A nanobody against a predicted transcriptional regulator: working through the changes

An arginine stands out on the helical surface where this nanobody is modeled to sit. Its positive charge is met from two sides: a glutamate in the binder's third loop forms a salt bridge with it, and a framework tyrosine hydrogen-bonds to it and lies against it. Around it are a lysine, a greasy patch and some acidic residues. The target is a predicted transcriptional regulator, and the sequence here may be one domain of it. Structures and outcomes alike are computed, and no binding has been tested in the laboratory.

Target sequence: MSSRKIKNVDLFNDALISERRKQTILTSALLENLANIIIARALCVKESVELLRQESDKIQNQINQ

Starting nanobody: QVKLQESGGGLVQPGGSLRLSCASSVPLNSNTVVGWYRQAPGKQRELVAGIYPGGRTIYADSVKGRFTISRDDAKNTVFLQMNSLTTEDTAVYYCNALIIRGYSADEYWGQGTQVTVSS

Folding the sequences together gives this model.
Amino acid sequence: MSSRKIKNVDLFNDALISERRKQTILTSALLENLANIIIARALCVKESVELLRQESDKIQNQINQ
Amino acid sequence: QVKLQESGGGLVQPGGSLRLSCASSVPLNSNTVVGWYRQAPGKQRELVAGIYPGGRTIYADSVKGRFTISRDDAKNTVFLQMNSLTTEDTAVYYCNALIIRGYSADEYWGQGTQVTVSS
Repeated sequence: MSSRKIKNVDLFNDALISERRKQTILTSALLENLANIIIARALCVKESVELLRQESDKIQNQINQ
Repeated sequence: QVKLQESGGGLVQPGGSLRLSCASSVPLNSNTVVGWYRQAPGKQRELVAGIYPGGRTIYADSVKGRFTISRDDAKNTVFLQMNSLTTEDTAVYYCNALIIRGYSADEYWGQGTQVTVSS
């Protein structure tokens, strides 16, 4: 019982770690894309701030999805 | 269906080099993050190296300066050049692709290739 119960807890924790890792990589990749846009379009500070805030709003909108 | 196939593993002496390949059944394009992970016996799988859609690379501290990740989009292949290998690098190496769709992503794993560094 304890050995099998410990394995089930470990599998649940492994799934949570895997999903956290995926979301971390996804977030990092979205930030990399924004950095590339800023460089590629030579955005000034004001434009870059606007881009970041627009992306923040888009991400917040995923909450209601 | 996305399939990833690793190759290039094997037995090598300390100080030696190996080049791992990860072939993808679909284009590895501007929306895919590719990573190499490794798992040694009794340890958790750990990130070794990654390459983002824009080409920026990341490395675990333990492999910086020795390993280089690169991609060849014409061949739908990502490589891991491993130099100055030590016994600490002995593990099964896995290719991972994270295909980004907007604000979500689909994850795919290869079957793994064994790397053994033995004196």

Numbering simply runs along each chain as shown. The arginine is the target's R21, and the binder residues meeting it are E107 and Y37. Elsewhere, binder V33, L98 and I100 cover target I25 and L26, binder R56 pairs with target E32, and binder Y103 settles among target L30, K58, I59 and Q62, with a hydrogen bond to E55. The starting nanobody is the first baseline. Each design alters the current baseline and replaces it only if predicted to bind better.

1. Problem: Y52 sits in CDR2. Is Y52→F something I'd regret ordering, binding-wise? Solution: Not really; predicted binding is about unchanged, and the baseline stays. Y52 hydrogen-bonds to target S28 and lies against S28, A29 and E32. F52 loses the hydrogen bond and the E32 contact but still covers S28 and A29. Perhaps the aromatic ring matters more here than the hydroxyl.

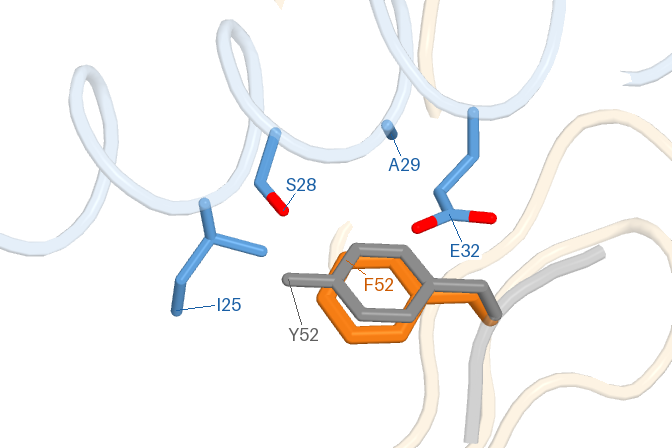
Y52→F in close-up, with the old side chain in gray, the new one in orange and target residues I25, S28, A29 and E32 in blue. Only one of the repeated predictions is pictured each time, with dashes for its possible hydrogen bonds; only those that persist from model to model count as bonds in the text.

2. Problem: E107 is the CDR3 glutamate facing target R21. Could you give me your verdict on E107→K: a help, a hindrance, or neither? Solution: A serious hindrance, by prediction; binding is far worse, and the baseline stays. E107 forms a salt bridge with R21 and rests on target K22. With K107, the model finds no reliable way to dock the binder. The likely reason is charge: a lysine would repel both R21 and K22.

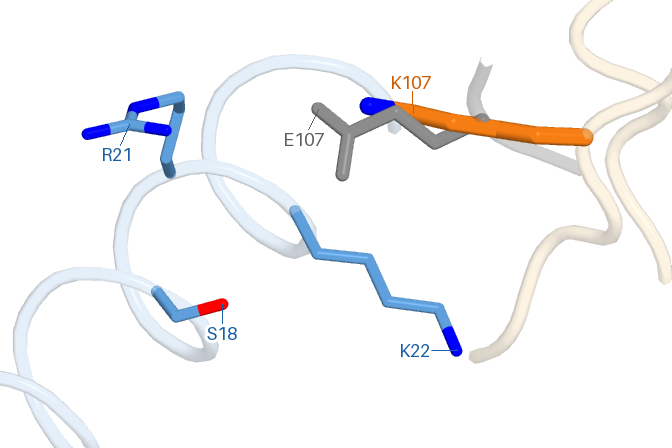
E107→K in close-up, with target residues S18, R21 and K22.

3. Problem: S104 lies in CDR3. State how S104→D alters the interaction between binder and target. Solution: It is predicted to leave the interaction about unaltered, so the baseline stays. S104 makes only slight contact with target L26. D104 makes similarly slight contact with K22, Q23 and L26, while binder L98 gains a contact with L26. An acid near K22 could be useful, but no salt bridge is modeled here, which may be why little changes.

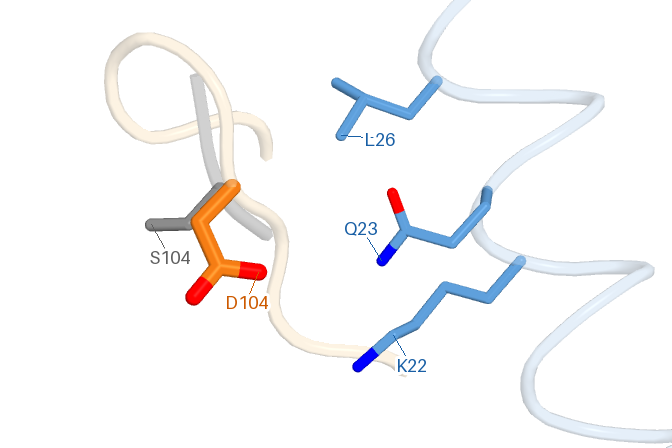
S104→D in close-up, with target residues K22, Q23 and L26.

4. Problem: A105 is the next CDR3 residue. Is A105→G something I'd regret ordering? Solution: Not especially; predicted binding stays about the same, and so does the baseline. A105 grazes target K22 and L26. G105 has no side chain to offer, but its backbone hydrogen-bonds to K22, and binder L98 now reaches L26. The small side-chain contact given up may roughly offset these gains.

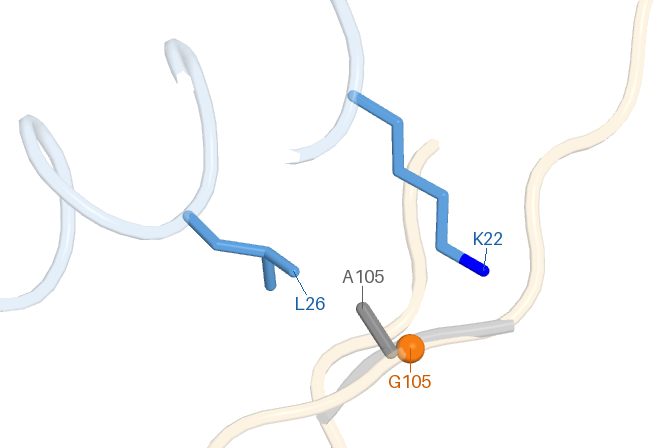
A105→G in close-up, with target residues K22 and L26.

5. Problem: V33 is in CDR1. What is your verdict on V33→Y: a help, a hindrance, or neither? Solution: Neither, really; the predicted effect is negligible, and the baseline stays. V33 and Y33 both lie against target I25, and binder N96 gains a hydrogen bond to R21. A greasy contact with I25 seems possible with either side chain, though the contacts don't show why the extra hydrogen bond brings no benefit.

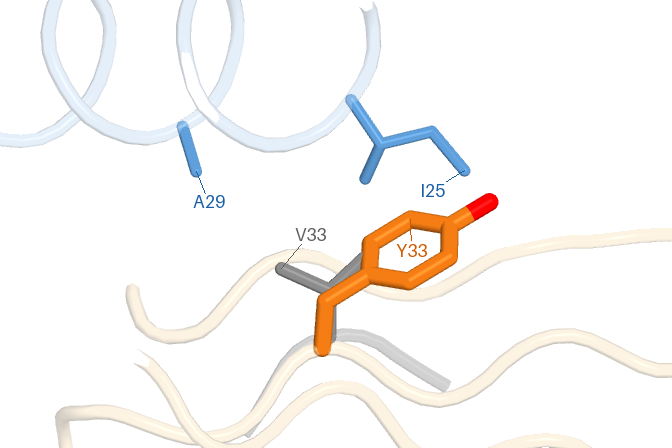
V33→Y in close-up, with target residues I25 and A29.

6. Problem: Now three changes go in together, one in CDR2 and two in CDR3. State how Y52→F/S104→D/A105→G alters the interaction. Solution: The interaction is predicted to be enhanced, and this design becomes the baseline. F52 keeps the contacts with target S28, A29 and E32, without the tyrosine's hydrogen bond. D104 now forms a salt bridge with K22, the G105 backbone hydrogen-bonds to K22, and binder L98 reaches L26. Opposite charges at D104 and K22 may contribute, but each change alone was about neutral, so the gain belongs to the set.

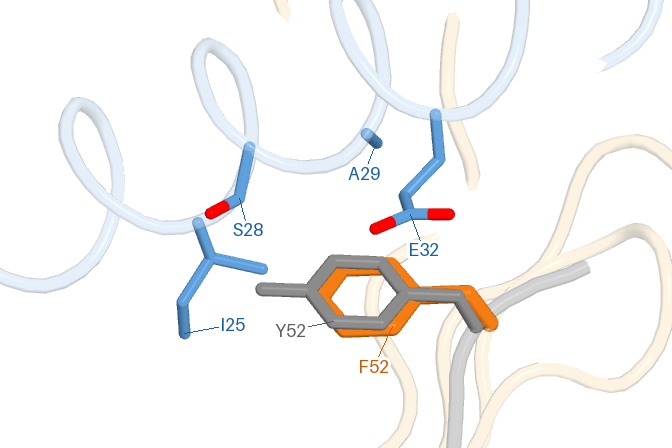
The Y52→F part of the triple change in close-up, with target residues I25, S28, A29 and E32.

7. Problem: T32 is in CDR1, beside V33. Would I regret ordering T32→I? Solution: No; it is predicted to improve binding, and it joins the baseline. Neither T32 nor I32 has a steady contact with the target, so the contacts don't explain the gain. An indirect effect through the binder's own loop is possible, but nothing here shows it.

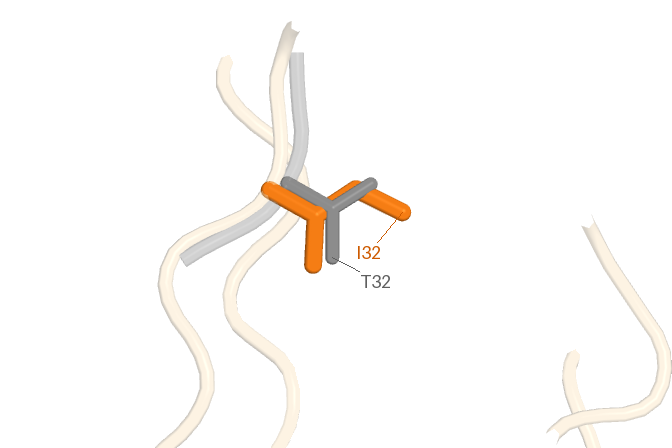
T32→I in close-up, with no target residue near enough to be drawn.

8. Problem: L28 is also in CDR1. Your verdict on L28→I: a help, a hindrance, or neither? Solution: Neither; predicted binding is about the same, and the baseline stays. Neither side chain steadily touches the target. Leucine and isoleucine are equally greasy and the same size, so a small effect away from the interface is unsurprising.

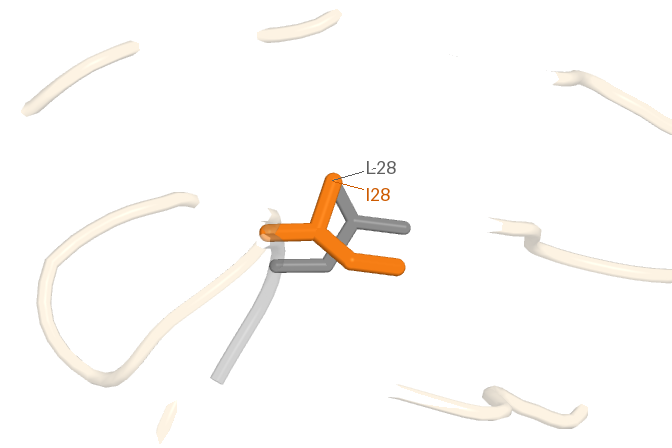
L28→I in close-up, with no target residue near enough to be drawn.

9. Problem: Back in CDR2, position 52 now holds phenylalanine. State how F52→I alters the interaction. Solution: It is predicted to be greatly diminished, and the baseline stays. F52 lies against target S28, A29 and E32; I52 keeps only E32. Binder P53 picks up A29, but binder E107 loses its contact with K22, and D104 no longer sits near the like-charged E19. Isoleucine is greasy but has no aromatic ring, which is probably what the site misses.

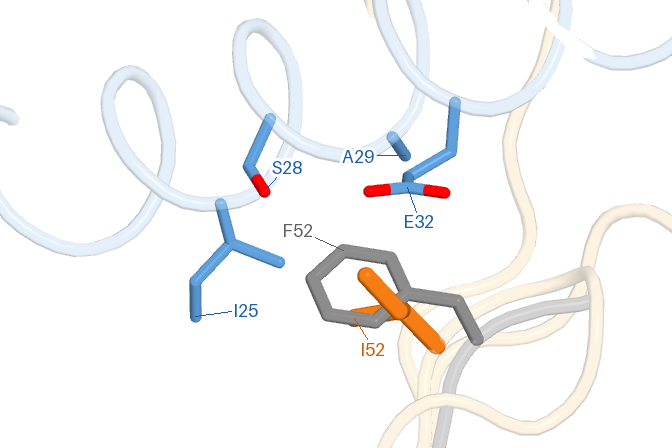
F52→I in close-up, with target residues I25, S28, A29 and E32.

10. Problem: Three CDR3 residues change at once. Is D104→Q/G105→F/E107→Y something I'd regret ordering? Solution: Very probably; binding is predicted to be far worse, and the baseline stays. In the baseline, D104 pairs with target K22 despite lying near E19, the G105 backbone hydrogen-bonds to K22, and E107 pairs with R21. The new design has no dependable modeled pose. Losing two acids opposite basic residues is a plausible cause, but the three changes can't be separated.

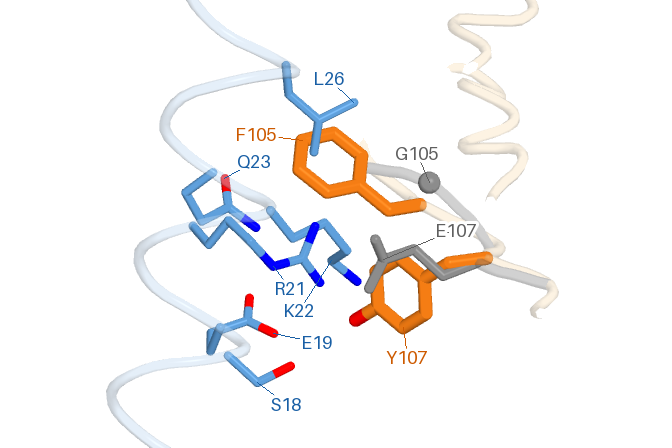
G105→F and E107→Y from the triple change, laid onto the earlier design's pose, with target residues S18, E19, R21, K22, Q23 and L26.

11. Problem: Y103 is the CDR3 tyrosine. What is your verdict on Y103→K: a help, a hindrance, or neither? Solution: A hindrance; predicted binding is worse, and the baseline stays. Y103 lies against target L30, E55, K58, I59 and Q62 and hydrogen-bonds to E55. K103 keeps only Q62, and binder E107 loses its contact with K22. A lysine lacks the broad aromatic ring that probably fills this spot.

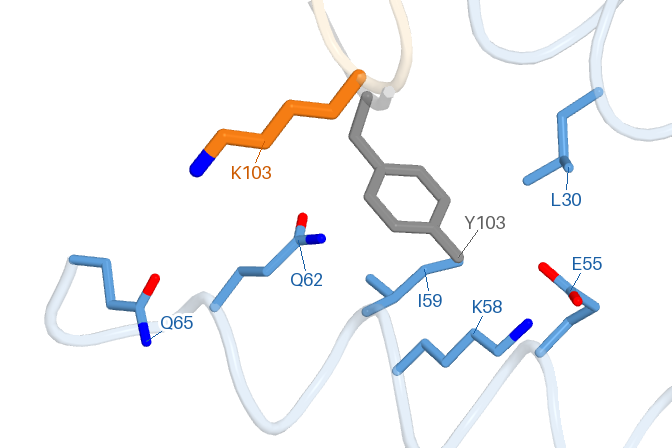
Y103→K in close-up, with target residues L30, E55, K58, I59, Q62 and Q65.

12. Problem: One CDR2 change joins two in CDR3. State how F52→R/D104→Y/E107→Y alters the interaction. Solution: It is predicted to be severely diminished, and the baseline stays. F52 had covered target S28, A29 and E32, D104 had paired with K22, and E107 with R21. With all three replaced, no trustworthy pose emerges. Removing both acids may again be costly, but the blame can't be divided among the changes.

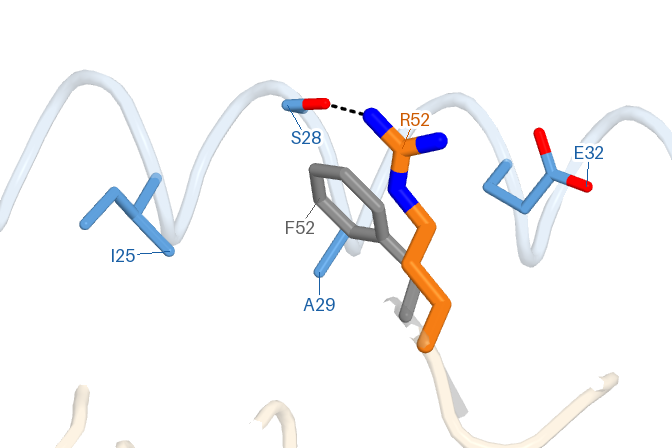
The F52→R part of the triple change in close-up, with target residues I25, S28, A29 and E32.

13. Problem: I99 is in CDR3, between L98 and I100. Would I regret ordering I99→V? Solution: No; predicted binding improves, and V99 enters the baseline. Neither I99 nor V99 makes steady contact with the target. Valine is slightly smaller, but the contacts don't tell us why that should help.

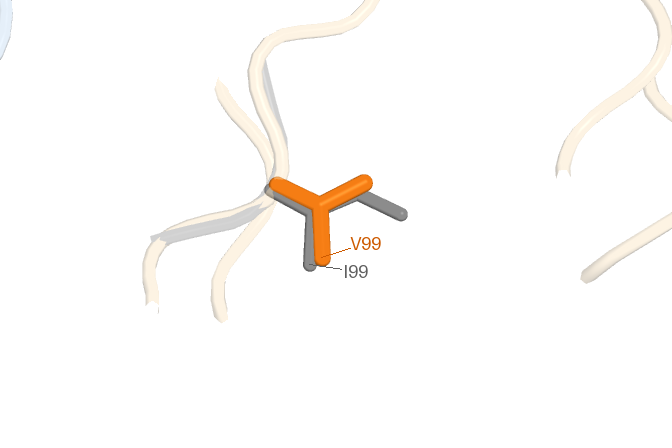
I99→V in close-up, with no target residue near enough to be drawn.

14. Problem: Position 52 in CDR2 comes up again. Your verdict on F52→L: a help, a hindrance, or neither? Solution: A large hindrance, by prediction, and the baseline stays. F52 lies against target S28, A29 and E32, while L52 keeps A29 and E32 but loses S28. That is a modest loss of contact for so large a drop. As with isoleucine, the missing aromatic ring is the likeliest reason.

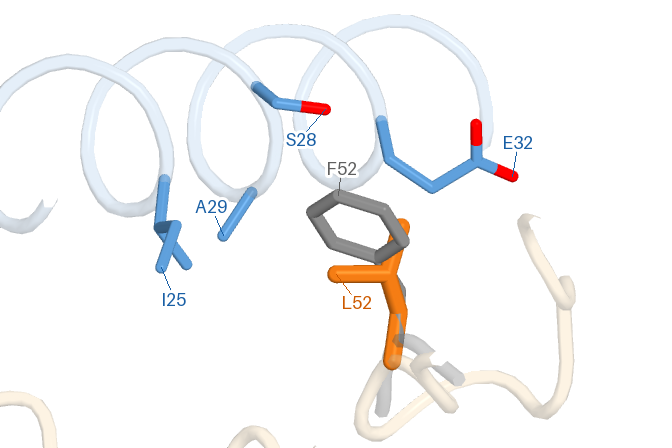
F52→L in close-up, with target residues I25, S28, A29 and E32.

15. Problem: I58 lies toward the end of CDR2. State how I58→F alters the interaction. Solution: It is predicted to be enhanced, and F58 becomes part of the baseline. Neither I58 nor F58 steadily touches the target, so the benefit has no explanation in the contacts.

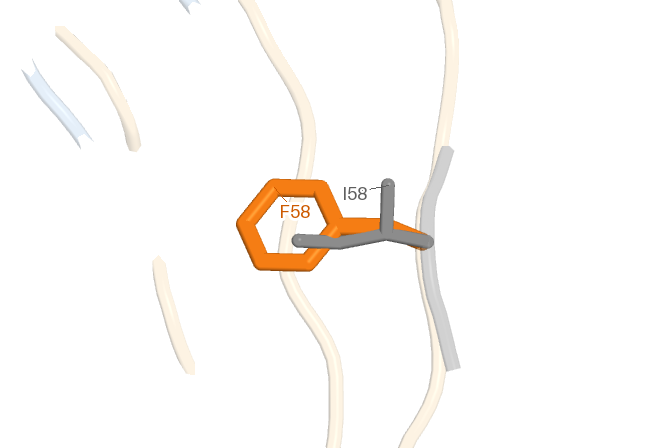
I58→F in close-up, with no target residue near enough to be drawn.

16. Problem: D104 is the CDR3 aspartate brought in with the earlier triple change. Is D104→I something I'd regret ordering? Solution: Probably; predicted binding gets worse, and the baseline stays. D104 forms a salt bridge with target K22 and a hydrogen bond to Q23, though it also lies near the like-charged E19. I104 only brushes L26. Isoleucine has no charge to offer K22, which likely outweighs any relief from E19.

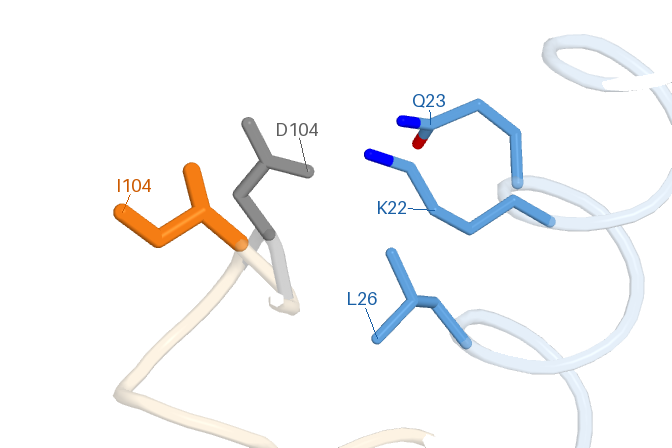
D104→I in close-up, with target residues K22, Q23 and L26.

17. Problem: R56 is the CDR2 arginine facing target E32. What is your verdict on R56→G: a help, a hindrance, or neither? Solution: A hindrance; binding is predicted to be worse, and the baseline stays. R56 lies against E32 and forms a salt bridge with it. G56 scarcely meets E32 at all. Glycine has no side chain, so the charge pairing is gone, the likely reason for the loss.

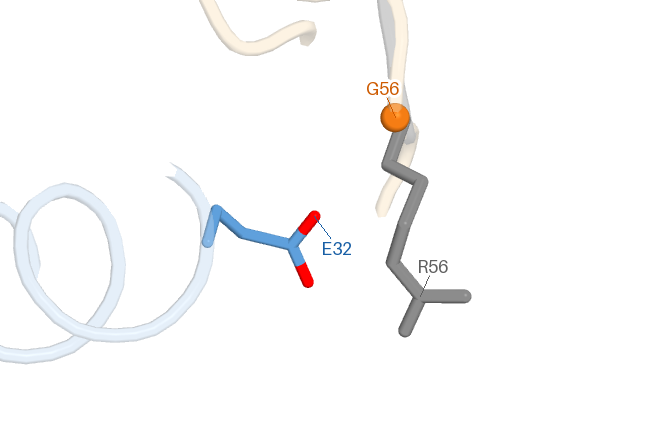
R56→G in close-up, with target residue E32.

The overall best is therefore the baseline reached with I58→F. It carries Y52→F, S104→D, A105→G, T32→I, I99→V and I58→F, and is predicted to bind far better than the starting nanobody.

Final nanobody: QVKLQESGGGLVQPGGSLRLSCASSVPLNSNIVVGWYRQAPGKQRELVAGIFPGGRTFYADSVKGRFTISRDDAKNTVFLQMNSLTTEDTAVYYCNALVIRGYDGDEYWGQGTQVTVSS

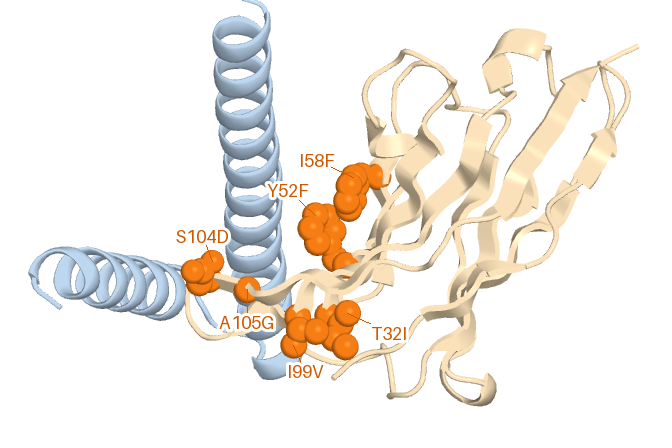
The whole final complex, with the target in pale blue, the binder in pale orange and the side chains that differ from the start as orange spheres.

What does this target want from a binder? The predictions favor matching its charges. Opposite target R21 and K22, keep an acid at binder position 107: lysine there is predicted to be ruinous, and tyrosine appears only in combinations that fail. At 104, aspartate is favored once F52 and G105 are present, and isoleucine is then worse; from the start, aspartate alone changes little. Opposite target E32, keep the arginine at 56 rather than glycine.

They also favor aromatic rings in two places. Position 52 accepts tyrosine or phenylalanine against target S28, A29 and E32, but isoleucine and leucine fare far worse. Position 103 wants its tyrosine among L30, E55, K58, I59 and Q62, not a lysine. At 33, valine and tyrosine both serve against I25. Binder Y37, L98 and I100 also touch the target, but no change tests them.

Glycine at 105 fits the best design, though its own share of the gain is unknown. The gains from I32, V99 and F58, away from the interface, are worth keeping as predictions, not as rules about contact. Above all, avoid placing positive charge against R21 and K22, or trading the ring at 52 for a merely greasy side chain.